Researcher: The surface this binder covers is a largely hydrophobic stretch of helices, strands and loops, edged with charged residues, on a probable ketosteroid isomerase from Cyanophyceae.

The target sequence is MILKKNMSIETTISEYYNSLAAMNPQGWLDSLAEDAAIYDPVGKPALNPEKDSEKLFTILTKFYSKFEIERESLFIVNHEAAVKWKMTVISKNGKEANAEGITTFKLNEAGKITEVKAYWDENQLKSQLM

The starting binder, a 68-residue minibinder, is MSSRRSARGGLKVSLSFLITLALLGIYAYFEQVVEAARSGSKSSEEIAEMLEEVREALEELEEIMRDQ

Computed backbone of the complex, before any changes:
């Protein structure tokens, strides 16, 4: 039971990150519960991604040539997880930016994400891309 | 109200990171347009097309932000 639950949780978290890196709004939404709350980064206001995520990812695809997220560590306890990650983006004009952070996840019994909290400072991206 | 009017949109997502990234990408592209215009490396027609891409992207991003 614990091993199957951890595989399901790891698979869902992989879907979340792989869909983001692929700029795949449907795959990203599929990892989420209907009423999930995502704070990325924490401390910023929430938006409604179902309505506009395809448009937002389309904009990003026009202006970035690379968007990668590497998961360095994954820790699962019950229906929660913590991930240490690194991100690399390269703009179409060739500027590279790197960031790192820690993200926590809560999942429901169906294995869908109900809460994401990403602890990182997005100003690091601003300083590298401006 | 107990309605699930925002049930499909019941997700609460900070897209601040993605919006910031979109703005930074548009900014970097606009700086490229300015350099191309200053250096003469692109025709005025090419510059106009690049500026229209910037304008369209900003309009779409503004709409995304307004829909919240």
């Amino acid at each position: 039971m614990i091993l199957k639950k951890n595989m399901s949780i790891e698979t869902t978290i992989s879907e979340y990150y792989n869909s983001l890196a692929a700029m795949n709004p449907q795959g990203w939404l599929d990892s989420l519960a209907e009423d999930a709350a995502i704070y990325d980064p924490v401390g910023k206001p929430a938006l409604n991604p179902e309505k506009d995520s395809e448009k937002l990812f389309t904009i990003l695809t026009k202006f970035y040539s690379k968007f990668e997220i590497e998961r360095e560590s994954l820790f699962i306890v019950n229906h929660e997880a913590a991930v240490k990650w690194k991100m690399t983006v390269i703009s179409k004009n060739g500027k590279e930016a790197n960031a790192e952070g820690i993200t926590t996840f809560k999942l429901n019994e169906a294995g869908k994400i109900t809460e994401v909290k990403a602890y990182w400072d997005e100003n690091q991206l601003k300083s590298q891309l401006m | 109200m107990s309605s699930r009017r925002s049930a499909r949109g019941g997700l609460k997502v900070s897209l601040s990171f993605l919006i910031t990234l979109a703005l930074l990408g548009i900014y970097a592209y606009f700086e490229q347009v300015v350099e191309a215009a200053r250096s003469g490396s692109k025709s005025s027609e090419e510059i106009a097309e690049m500026l229209e891409e910037v304008r369209e992207a900003l309009e779409e991003l503004e709409e995304i932000m307004r829909d919240q």

How does it sit there?

Modeller: A leading loop and two helices lie against the target. Every structure and binding outcome here is computed by a prediction model, not measured.

Researcher: Do valine in place of the binder's Leu11 and methionine in place of Gln32 favour binding or disfavour it?

Modeller: They are predicted to favour it, so this mutant becomes the running best. In the leading loop, Leu11 lay against target Leu32, Glu34, Ala36 and Pro49; valine has no lasting contact, and binder Lys12 loses its backbone hydrogen bonds. Met32, in the first helix, meets target Asn93 as glutamine did. These contacts don't explain the gain.

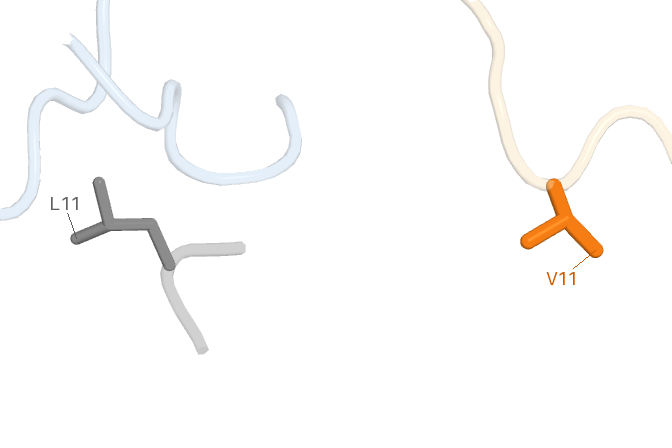
Valine in place of Leu11, with no target residue near enough to draw; close-ups show old side chains gray, new ones orange and target residues blue. Throughout, dashed lines are the polar contacts of just the one model drawn; the text counts only contacts that most of the models share.

Researcher: Does the mutant with arginine in place of Leu15 and phenylalanine in place of Leu18 outperform the running best?

Modeller: No, it is predicted to underperform. Leu15 only grazed the target, while arginine makes a backbone hydrogen bond to target Lys44. Phe18, in the first helix, keeps leucine's contacts with target Leu20, Trp28, Leu56 and Phe57 and adds Leu47. Binder Ile19 loses target Leu56, so the ring may crowd this hydrophobic pocket.

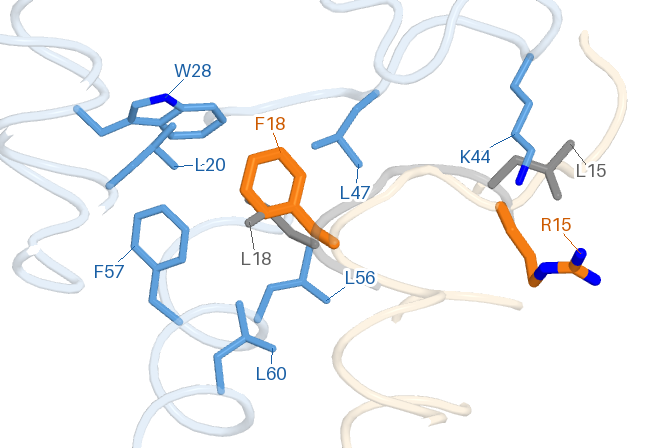
Phenylalanine in place of Leu18 and arginine in place of Leu15, with target Trp28, Lys44, Leu47 and Leu56.

Researcher: Do leucine in place of Tyr29 and phenylalanine in place of Leu61 strengthen binding?

Modeller: No, predicted binding gets much weaker. Position 29 still touches target Phe63, and position 61, in the second helix, still touches target Ile59. Perhaps the first prefers a ring and the second a slimmer side chain, but the contacts leave that unsettled.

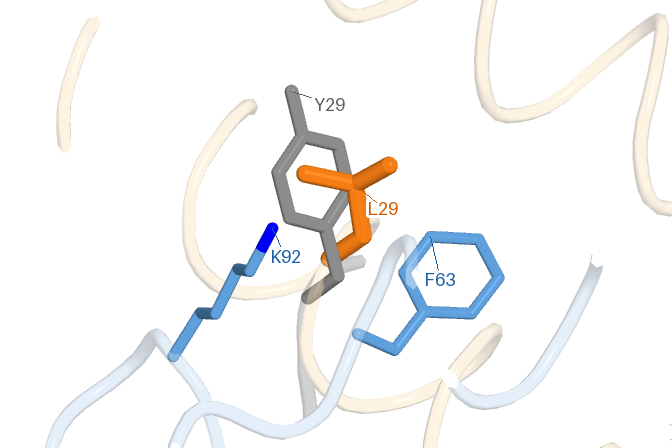
Leucine in place of Tyr29, with target Phe63 and Lys92.

Researcher: Do lysine in place of Val11 and glutamine in place of Phe17 make the binder stickier?

Modeller: No, it is modelled as far less sticky. Lys11 gains contact with target Ala33 and Glu34. Gln17 keeps the backbone hydrogen bond to target Asp40 but loses the ring's contacts with target Phe67, Met87, Trp120 and Leu125. A polar amide probably suits that greasy pocket poorly.

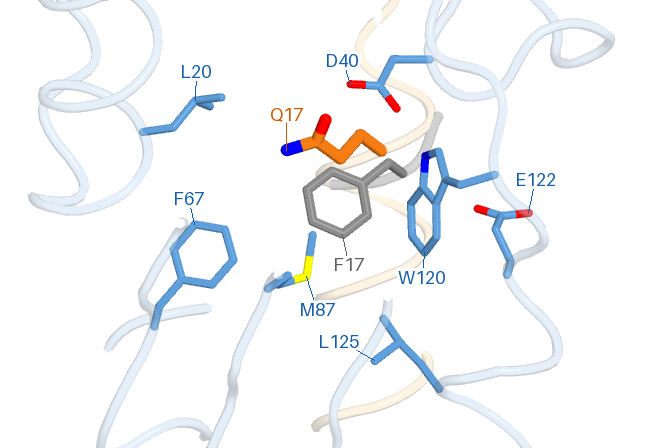
Glutamine in place of Phe17, with target Asp40, Phe67, Met87, Trp120 and Leu125.

Researcher: For tighter binding, is the mutant with alanine in place of Leu18 and methionine in place of Ala22 worth synthesizing?

Modeller: No, it is expected to bind much worse. Ala18 only brushes target Leu47 and Leu56, giving up leucine's reach to Leu20, Trp28 and Phe57. Met22 settles against target Leu56 and Ile59, which alanine hardly reached, but apparently cannot make up for the vacated pocket.

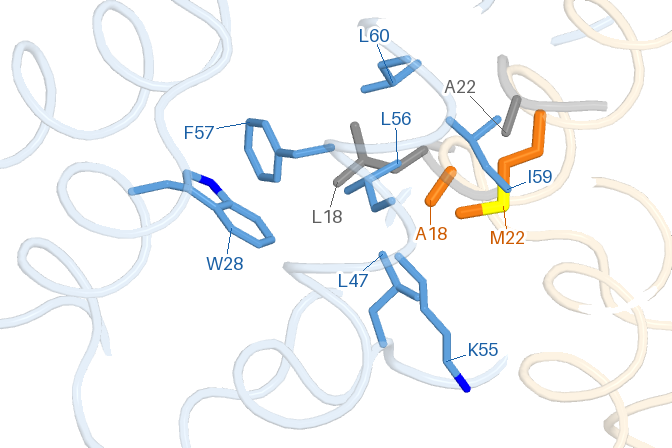
Alanine in place of Leu18 and methionine in place of Ala22, with target Trp28, Leu56, Phe57 and Ile59.

Researcher: Do alanine in place of Val11 and valine in place of Ala28 favour binding or disfavour it?

Modeller: The prediction favours them, and both carry forward in the new running best. Position 11 stays free of the target. In the first helix, Val28 trades alanine's backbone hydrogen bond to target Asn93 for contact with target Lys95 and Leu129. Extra nonpolar coverage plausibly helps, though the mutations aren't separated.

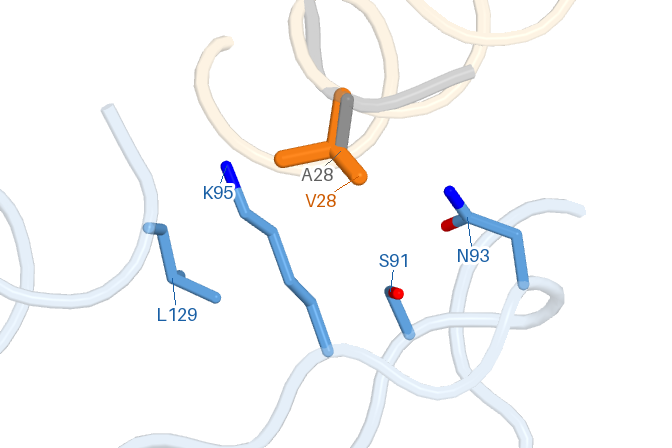
Valine in place of Ala28, with target Ser91, Asn93, Lys95 and Leu129.

Researcher: Would the mutant with tyrosine in place of Arg5 and tyrosine in place of Ile64 outperform the running best?

Modeller: No, it is predicted to fall far short. Position 5 has no stable contact either way. Ile64, in the second helix, rests on target Asp52, Lys55 and Leu56; tyrosine loses Lys55. Its large ring may fit poorly against that target helix.

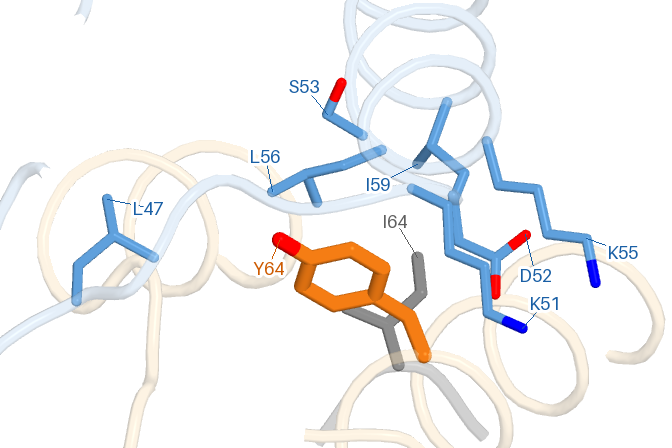
Tyrosine in place of Ile64, with target Asp52, Lys55 and Leu56.

Researcher: Do leucine in place of Phe17 and glutamate in place of Ala22 strengthen binding?

Modeller: No, computed binding weakens sharply and the binder shifts. Leu17 touches only target Asp40 and Leu47, leaving phenylalanine's pocket, so hydrophobicity alone seems insufficient. Glu22 brings a charge against nonpolar target Ile59, and binder Leu18 loses target Leu20 and Trp28.

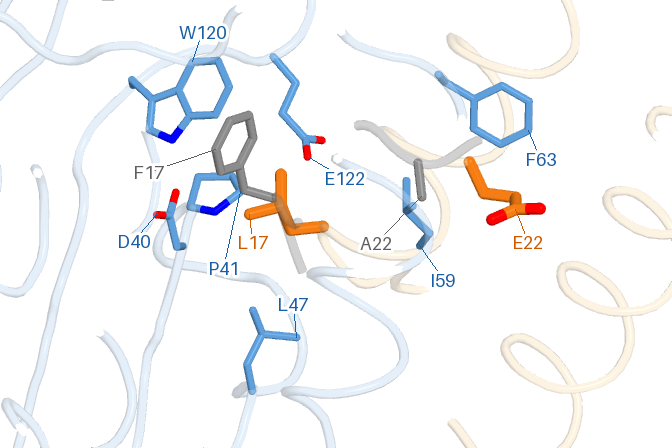
Leucine in place of Phe17 and glutamate in place of Ala22, with target Asp40, Leu47, Ile59 and Trp120.

Researcher: Do glycine in place of Phe17 and valine in place of Ile26 make it stickier?

Modeller: No, less sticky in the prediction, and the binder moves. Gly17 hydrogen-bonds through its backbone to target Asp40 and Glu122 but has no side chain for the pocket, the likely cost. Val26 touches target Phe63 as isoleucine did.

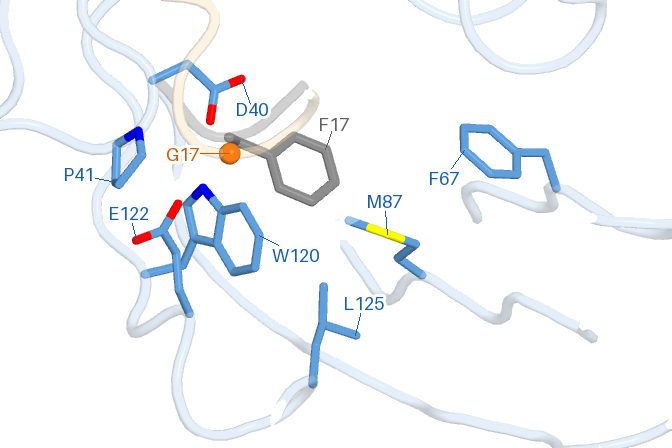
Glycine in place of Phe17, with target Asp40, Phe67, Trp120 and Glu122.

Researcher: Is the mutant with tyrosine in place of Glu60 and methionine in place of Gln68 worth making for tighter binding?

Modeller: No, its predicted binding is far worse. Tyr60 lies on target Thr58 and Ile59, where glutamate made little contact. At the binder's tip, Gln68 touched target Leu47 and hydrogen-bonded to the backbone of Asn48 and Lys51. Methionine lacks the amide and loses all three, which may loosen that end.

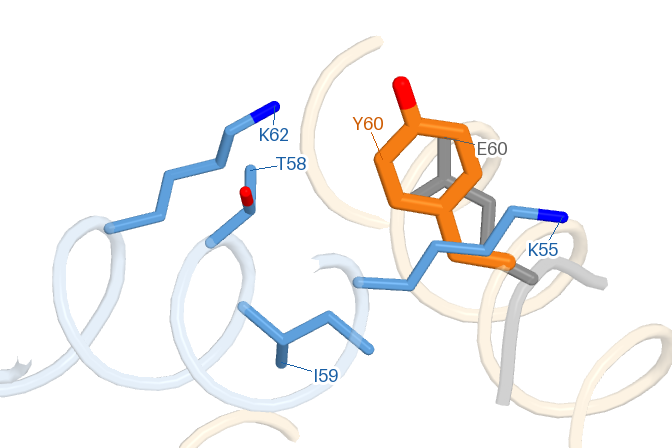
Tyrosine in place of Glu60, with target Thr58, Ile59 and Lys62.

Researcher: Do alanine in place of Glu53 and glutamate in place of Asp67 favour binding or disfavour it?

Modeller: They disfavour it, by the prediction. Position 53 only skims target Phe63 either way. Asp67, ending the second helix, nestled against target Asp52 despite their like charges and made a backbone hydrogen bond to target Lys51. The longer glutamate keeps only the charge repulsion, a plausible penalty.

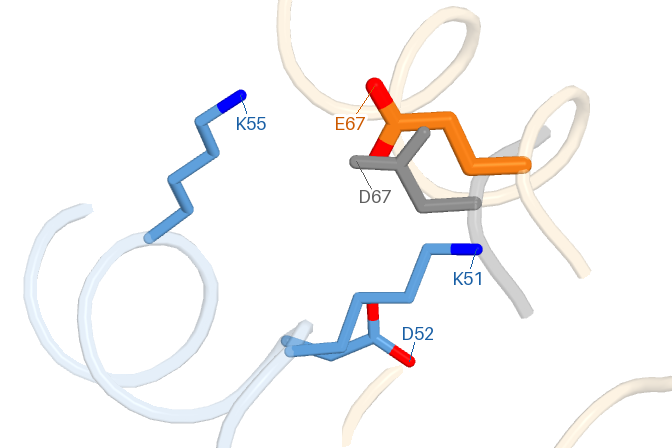
Glutamate in place of Asp67, with target Lys51, Asp52 and Lys55.

Researcher: Does the mutant with lysine in place of Glu31 and glutamate in place of Asp67 outperform the running best?

Modeller: No, it underperforms in the model. Glu31, in the first helix, formed a salt bridge with target Lys95; lysine sets two positive charges together. Glu67 again loses aspartate's hydrogen bond and close fit, so either mutation could contribute.

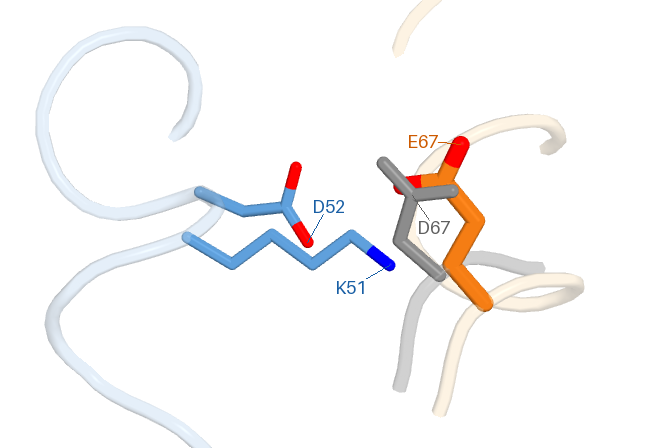
Glutamate in place of Asp67, with target Lys51 and Asp52.

Researcher: Do arginine in place of Leu24 and glycine in place of Glu63 strengthen binding?

Modeller: No, predicted binding drops steeply and the binder repositions. Leu24, in the first helix, lay on target Lys126, Leu129 and Met130. Arginine loses Met130 and brings positive charge near that lysine. Gly63 gives up only slight contact with target Asp52 and Lys55, but glycine may destabilize the second helix.

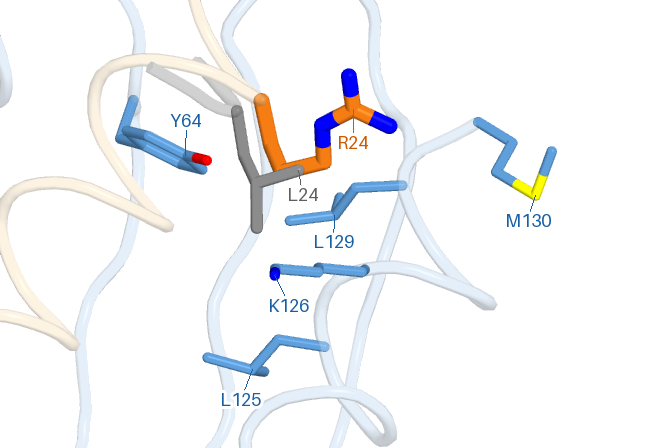
Arginine in place of Leu24, with target Lys126, Leu129 and Met130.

Researcher: Do arginine in place of Glu53 and arginine in place of Glu60 make it stickier?

Modeller: No, it is expected to be less sticky. Arg53 rests on target Phe63, which glutamate only skimmed. Arg60 still grazes target Ile59 but loses glutamate's slight contact with Lys62. Added positive charge may be unwelcome beside this lysine-bearing target helix.

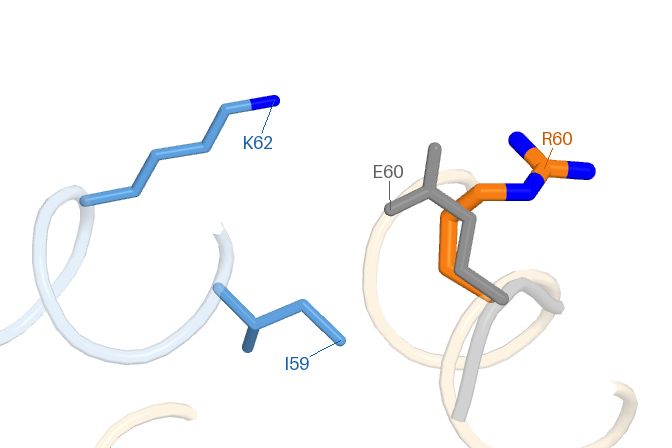
Arginine in place of Glu60, with target Ile59 and Lys62.

Researcher: Is the mutant with valine in place of Ser16 and isoleucine in place of Gly25 worth synthesizing for tighter binding?

Modeller: No, it is modelled to bind much worse, with the binder displaced. Val16 leaves target Leu47 for Lys44, Pro45 and a backbone hydrogen bond to Asp40. Gly25 made a backbone hydrogen bond to target Tyr64; isoleucine instead presses on target Leu60, Phe63 and Tyr64. Its bulk may push the first helix away, since binder Phe17 and Leu18 both lose pocket contacts.

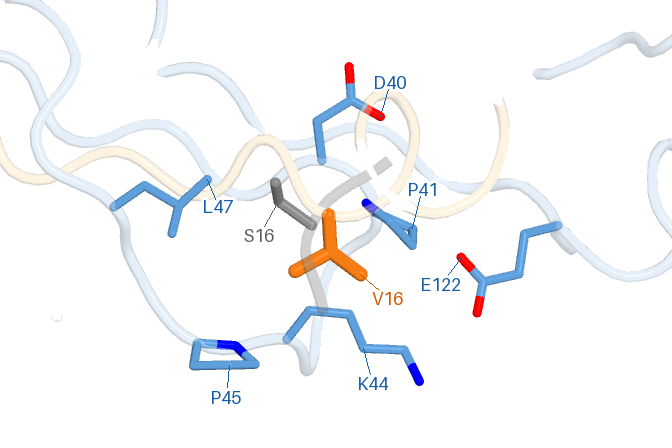
Valine in place of Ser16, with target Asp40, Lys44, Pro45 and Leu47.

Researcher: Do asparagine in place of Phe17 and threonine in place of Val28 favour binding or disfavour it?

Modeller: They strongly disfavour predicted binding, and the binder shifts. Asn17 adds hydrogen bonds to target Asp40 and Glu122 and keeps Trp120, but loses Phe67, Met87 and Leu125. Thr28 keeps target Leu129 and exchanges Lys95 for Ser91 and a backbone hydrogen bond to Asn93. Polar contacts seem a poor substitute for the buried ring.

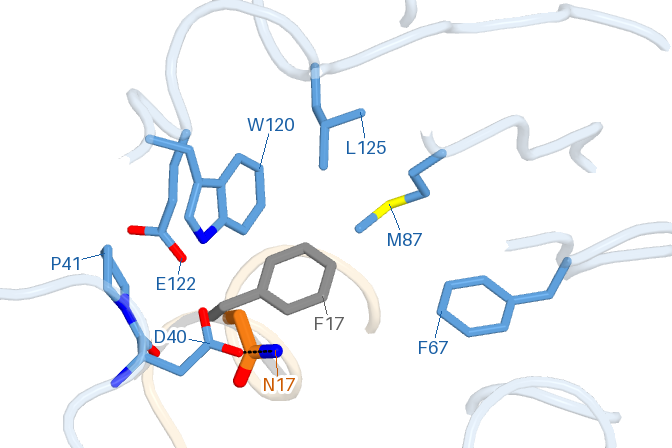
Asparagine in place of Phe17, with target Asp40, Phe67, Trp120 and Glu122.

Researcher: Does the mutant with glutamate in place of Arg5 and phenylalanine in place of Leu18 outperform the running best?

Modeller: No, it is predicted to do far worse. Position 5 stays clear of the target. Phe18 adds target Leu47 and Phe57 to leucine's contacts, while binder Phe17 loses target Leu125 and binder Gln68 loses target Leu47 and Asn48. As before, the ring may crowd its neighbours.

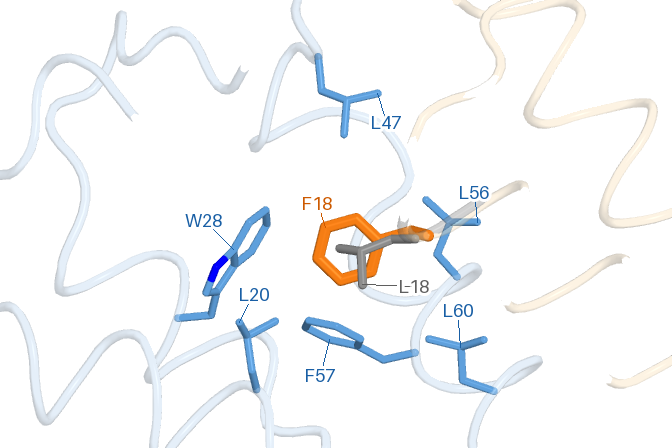
Phenylalanine in place of Leu18, with target Leu20, Trp28, Leu47, Leu56 and Phe57.

Researcher: Which design comes out best overall?

Modeller: The one with alanine in place of Leu11, valine in place of Ala28 and methionine in place of Gln32. It is predicted to bind far better than the start, with a confidently modelled interface.

Its sequence is MSSRRSARGGAKVSLSFLITLALLGIYVYFEMVVEAARSGSKSSEEIAEMLEEVREALEELEEIMRDQ

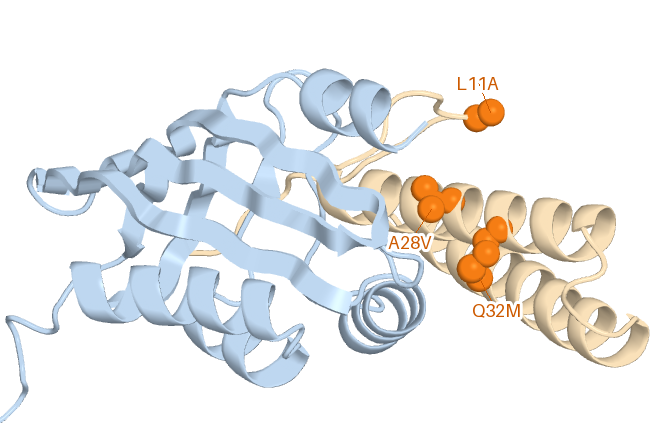
The final complex, target pale blue and binder pale orange, with side chains that differ from the start as orange spheres.

Researcher: What does this target want from a binder?

Modeller: The mutations came in pairs, so individual preferences are inferred. The predictions favour two hydrophobic anchors on the binder: aromatic Phe17 in the pocket of target Phe67, Met87 and Trp120, and medium-sized Leu18 against target Leu20, Trp28 and Leu56. Further along, they favour nonpolar Leu24 and Val28 over target Leu129, tiny Gly25 beside target Tyr64, and acidic Glu31 facing target Lys95.

In the second helix, they favour aliphatic Leu61 and Ile64, then short Asp67 and a hydrogen-bonding Gln68 at the tip. Position 11 needs no target contact. They disfavour replacing the ring at 17, shrinking or enlarging 18, adding bulk at 25 or 64, and putting positive charge near the target's lysines.